The target is the YfcL protein of Aliiglaciecola, or possibly one domain of it. Its binding site is a mostly helical surface that mixes hydrophobic, small polar and acidic side chains.

Target sequence: MSQQPLEHFIQQAETQLDQVVDSGTDDELFIASYLHGHFSLIASQALNSEKADVATLDALLTNNLNDAFAQNELEPEDQKKVMTLWQSLLDA

Starting design, an 88-residue minibinder: SDAVEILARAIAAMRRVYIRYLIRLSGGGPDEDVVAEIAERFGDIIEKLADGTLSIREAIRAIREVNRKVLRAMKEELRERRARARAQ

The binder meets the target through helices 1 and 3, and each mutant is built on the best design so far, called the working design. All structures and outcomes here are computed predictions, with no experimental check.

We begin with K75->R. In helix 3 of the binder, K75 rests against target F30 and hydrogen bonds to the backbone of target E73. When K75->R is introduced into the working design, predicted binding holds about steady. Arginine makes the same contacts, which suggests that either long, positive side chain suits this spot. We keep K75.

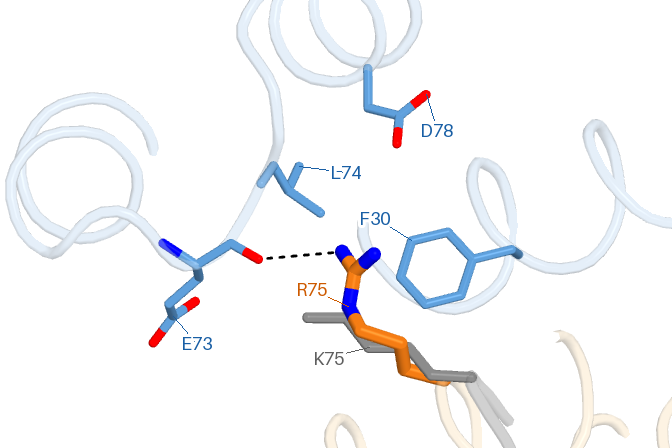
K75->R beside target F30 and E73, with the old side chain gray, the new one orange and target residues blue. The close-ups each come from a single predicted structure, whose polar contacts are dashed; some don't hold up in repeat predictions, and the text doesn't count them.

L78->Y changes a leucine one turn further along, which touches target D26 and F30. The mutation is predicted to leave affinity about the same. Tyrosine trades F30 for target D27, while binder R82 loses its salt bridge to D27, so gains and losses may cancel. L78 stays.

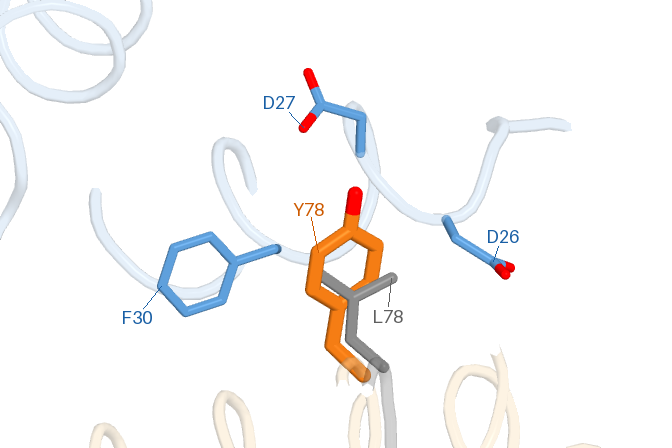
L78->Y with target D26, D27 and F30.

Next comes A10->V + Y18->Q + Y21->F + A50->R. Binder A10 grazes target S40, Y18 lies against target S33 and G37, and A50 has no stable target contact. Binder Y21 sits among target V21, L29, A32 and S33 and hydrogen bonds to target H36. Against the working design, this mutant wins on predicted affinity.

V10 now settles against target S40. Q18 gives up tyrosine's hydrogen bond to the target G37 backbone and bonds to target S33 and H36. F21 loses the bond to H36 but reaches target V20. A plausible reading is that glutamine serves the polar groups while phenylalanine suits the hydrophobic patch, though no mutation can be credited alone. All four enter the working design.

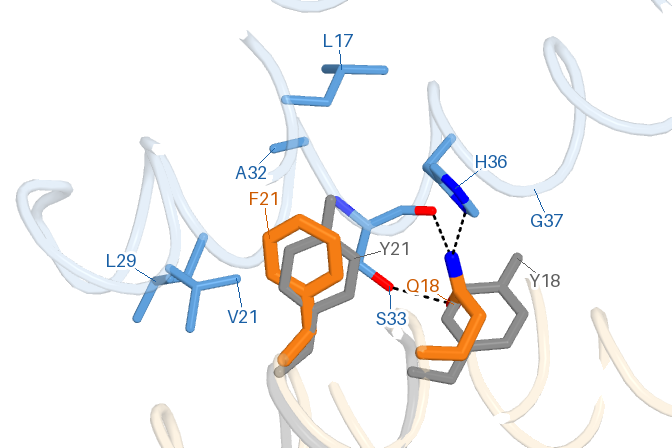
Y21->F and Y18->Q among target V21, L29, S33, H36 and G37.

F21->H + L25->W + K75->E + R82->K alters that phenylalanine along with L25, which touches target D26, K75, beside target F30 and E73, and R82, which pairs with target D27. This mutant is predicted to be a far weaker binder than the working design. It has no reliable modelled placement, so contacts cannot explain the drop. A polar ring in the hydrophobic patch and a negative charge near E73 are both suspects, and we keep none of the mutations.

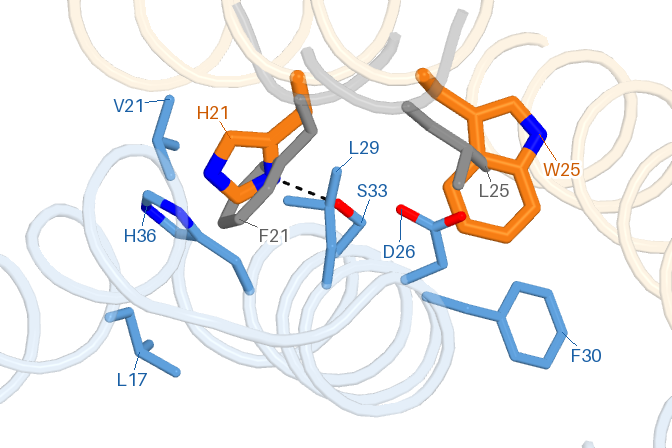
F21->H and L25->W near target V21, D26, L29 and F30.

Now consider V10->N + R20->N + R24->V + I63->Y. Binder V10 touches target S40, R20 forms salt bridges with target D18 and D22, R24 lies along target V21 and L29, and I63 meets target L41. Here's what the combination does to this binder: it sharply lowers predicted affinity. The bound arrangement is uncertain. Removing two arginines near an acidic stretch may be costly, but their effect cannot be separated from the rest. The working design stands.

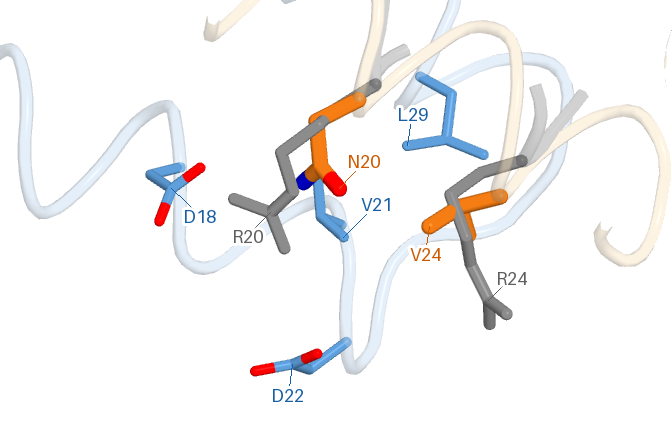
R24->V and R20->N near target D18, V21, D22 and L29.

N67->H replaces a helix 3 asparagine that hydrogen bonds to the backbone of target G37. Following this mutation, the binder is predicted to bind more strongly. Histidine bonds to the backbone of target S33 and lies against target Y34 and G37. Elsewhere, binder V10 gains target S44, F21 gains target H36, and L71 exchanges target E73 for S33.

Glycine has no side chain, so it leaves room on a helix surface. The histidine ring probably fills some of that room while still offering a hydrogen bond. H67 is carried forward.

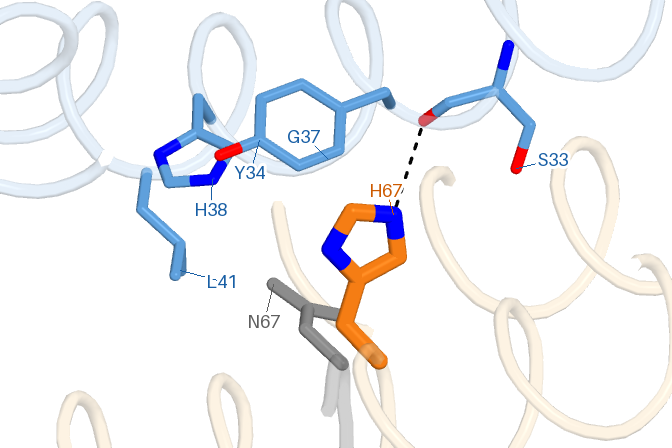
N67->H with target S33, Y34 and G37.

M14->H puts the same ring in helix 1, where methionine lies across target H36, G37, S40 and L41. When it is introduced into the working design, predicted binding declines steeply. No dependable complex emerges to show why. A rigid, polar ring may be unable to follow this surface as a flexible, nonpolar chain does. M14 stays.

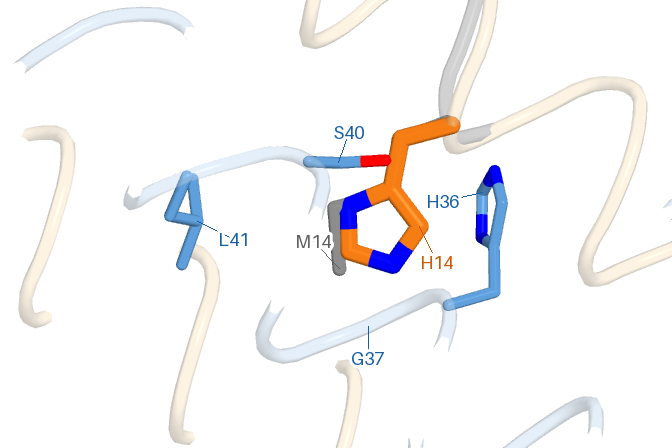
M14->H facing target H36, G37, S40 and L41.

Near the start of helix 1, I6->Q changes an isoleucine that touches target S44. The mutation boosts predicted affinity. Glutamine forms a hydrogen bond with target N48, although binder V10 loses touch with target S44 and M14 with target L41. This end of the site offers serine and asparagine, so an amide likely matches it better than a hydrocarbon does. Q6 joins the working design.

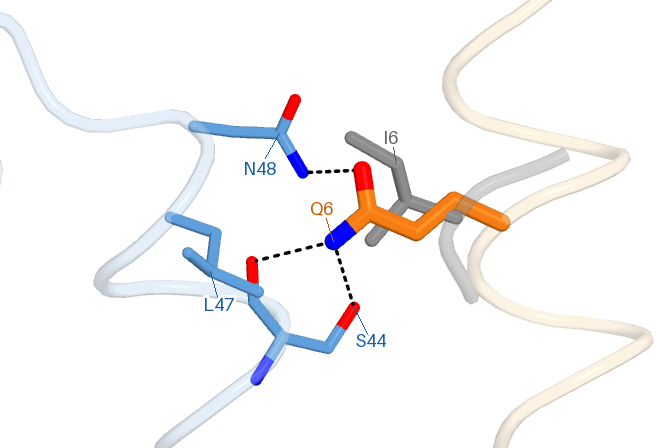
I6->Q with target S44, L47 and N48.

R64->F replaces a helix 3 arginine that hydrogen bonds to target H38. Against the working design, this mutant loses heavily on predicted affinity. Phenylalanine lies against target H38 and L41, and binder M14 regains L41, but the hydrogen bond is gone and binder F21 slips off target V20. Added nonpolar contact apparently cannot replace arginine's bond or charge, so we keep R64.

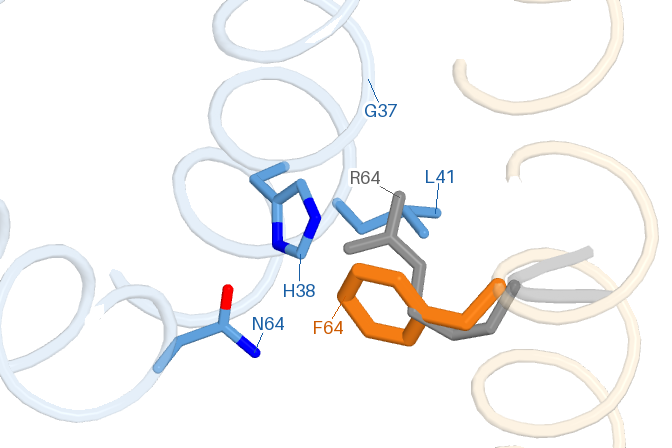
R64->F near target H38 and L41.

M14->R + L71->M + K75->R + R82->A spans both contact helices. Binder M14 covers target H36, G37 and S40, L71 touches target F30, S33 and Y34, K75 meets target F30 and E73, and R82 pairs with target D27. As a variant of the working design, this is expected to be a much weaker binder, and it is set aside. Its position on the target is unresolved. Since K75->R alone is tolerated in the starting design, suspicion falls on the others, such as the charge placed at position 14.

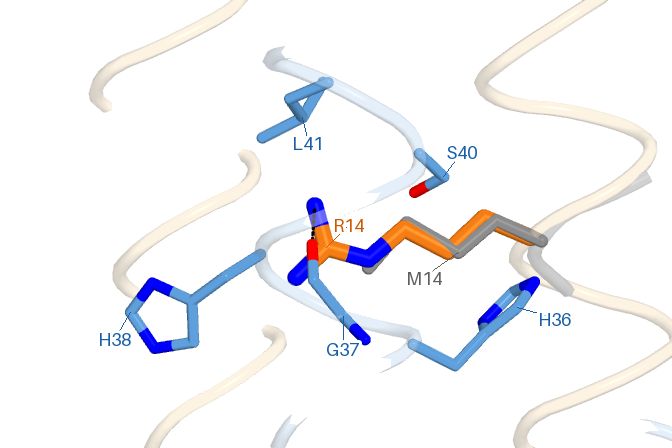
M14->R among target H36, G37, S40 and L41.

V70->P changes a helix 3 valine that only brushes target S33. Here's what it does to this binder: it greatly lowers computed affinity. There is no trustworthy complex to inspect, but proline lacks the backbone NH needed for helical hydrogen bonding. It probably distorts the helix that carries binder H67, L71 and M74. V70 remains.

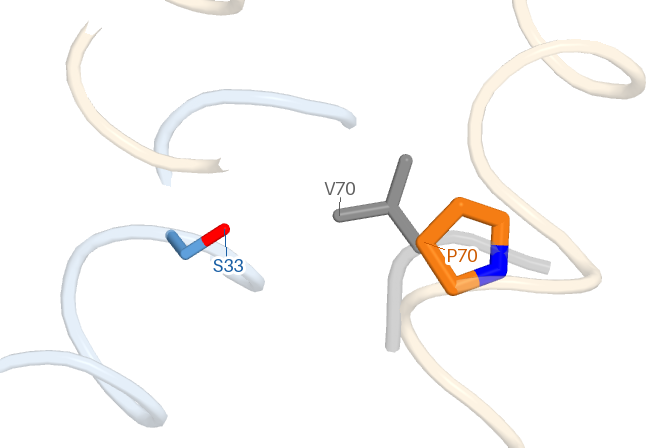
V70->P opposite target S33.

R64->L + L71->K + M74->I + K75->E lies entirely in helix 3. Binder R64 bonds to target H38, while L71, M74 and K75 gather around target F30. Following these mutations, the binder is predicted to bind far more weakly, and it cannot be placed with confidence. Disturbed packing around F30 and removal of the partner for H38 are both plausible causes. None of the four is kept.

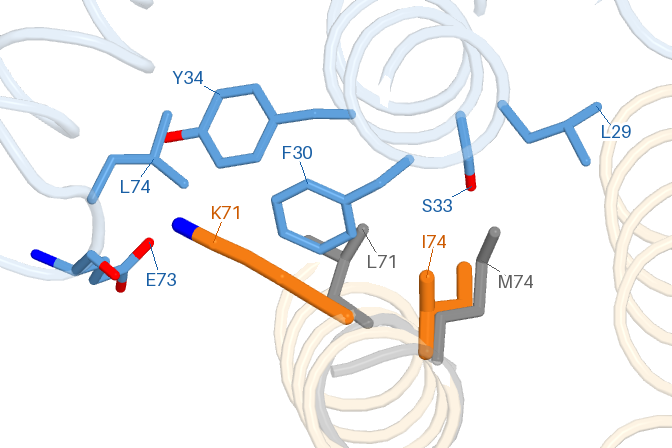
L71->K and M74->I, overlaid on the working design's pose, near target F30, S33 and Y34.

In L7->F + R68->Y + M74->F + L78->I, the original L7 skims target L41 and S44, R68 forms a salt bridge with target E73, M74 touches target F30 and S33, and L78 meets target D26. When the set is introduced into the working design, predicted binding falls sharply. With no credible bound structure, we can only suppose that the new rings crowd the interface or that the salt bridge is missed. The working design is unchanged.

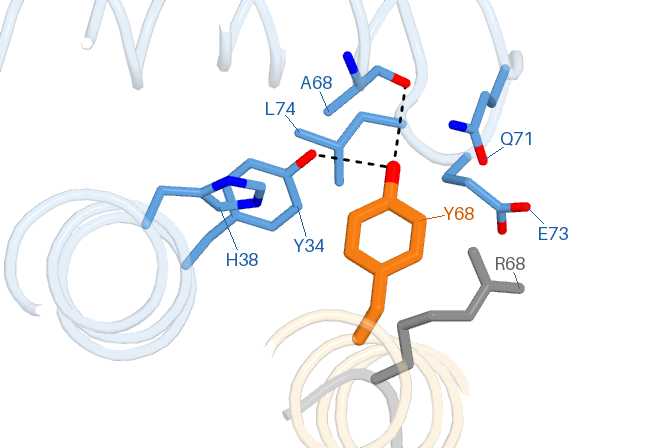
R68->Y near target Y34, H38, Q71 and E73.

M74->L changes only the methionine that lies against target F30 and S33. The mutation severely compromises predicted affinity. Leucine keeps F30 but loses S33, and binder F21 loses target V20. These are modest changes for so large a drop, but they suggest that methionine's longer, unbranched shape matters as well as its hydrophobicity. We retain M74.

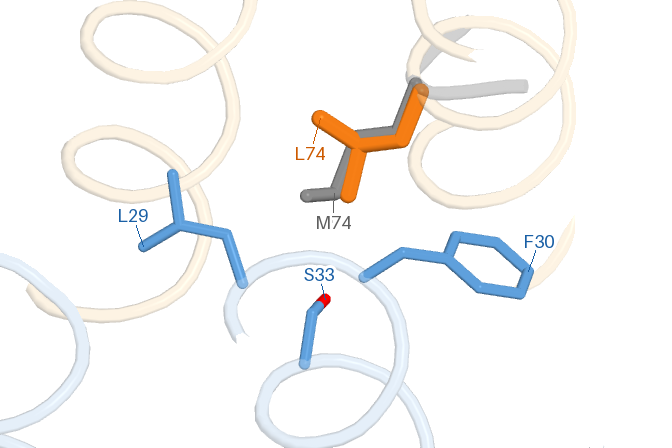
M74->L with target L29, F30 and S33.

L71->R replaces the leucine resting on target F30, S33 and Y34. Against the working design, this mutant loses on modelled affinity by a wide margin. Arginine keeps Y34 and gains a salt bridge with target E73, but it leaves F30 and S33, and binder F21 loses target H36. The new charge pair seems a poor exchange for nonpolar packing beside the aromatic rings. L71 stays.

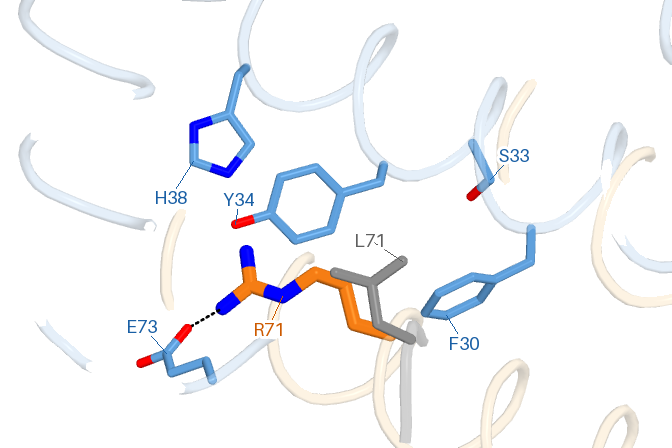
L71->R with target F30, S33, Y34 and E73.

M14->Q puts an amide of similar length in place of the methionine over target H36, G37 and S40. This mutant is predicted to be a far weaker binder than the working design. Glutamine touches H36 and hydrogen bonds to the G37 backbone but loses S40. Binder R20 also loses target V21, and F21 loses target H36. Together with the histidine and arginine mutants, this suggests that position 14 needs nonpolar character, and M14 is kept.

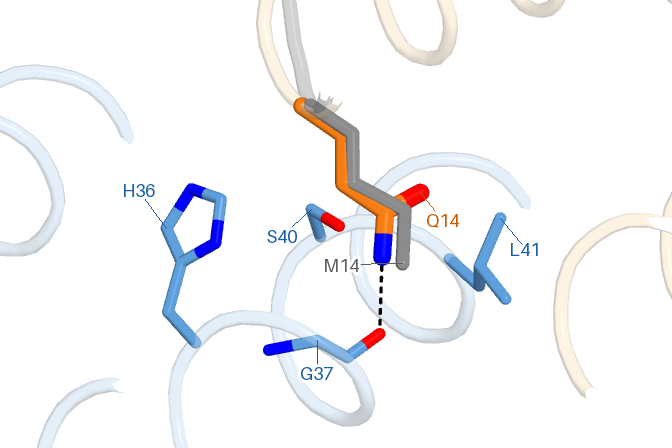
M14->Q facing target H36, G37 and S40.

The best design overall carries I6->Q + A10->V + Y18->Q + Y21->F + A50->R + N67->H. It is predicted to bind far better than the starting design, and its interface is modelled with confidence.

Its sequence: SDAVEQLARVIAAMRRVQIRFLIRLSGGGPDEDVVAEIAERFGDIIEKLRDGTLSIREAIRAIREVHRKVLRAMKEELRERRARARAQ

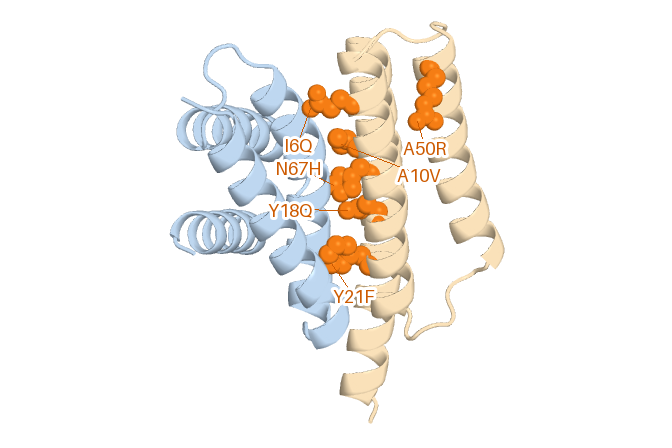
The whole final complex, with the target pale blue, the binder pale orange and side chains that differ from the start as orange spheres.

For this target, the predictions favor closely fitted nonpolar side chains at the centre of the interface: binder M14 over target H36, G37 and S40, and binder L71 and M74 against target F30 and S33. Binder F21 in the patch around target V21 and L29, V10 on target S40, and Q18 bonding to target S33 and H36 are supported only as part of a group.

The predictions also favor polar side chains with specific partners: binder Q6 for target N48, R64 for target H38, and H67 for the target S33 backbone, with its ring over Y34 and G37. Positive residues face the acidic rim, with binder R20 at target D18 and D22, R81 at target D26, R82 at target D27 and R68 at target E73, though none of these is mutated alone. Arginine at binder position 75 and tyrosine at 78 appear tolerated in the starting design.

The predictions argue against polar or charged residues at binder positions 14 and 71, a branched replacement for M74, phenylalanine at 64 and proline within helix 3. At 14 and 71, even a new hydrogen bond or salt bridge is not expected to repay the loss of nonpolar fit.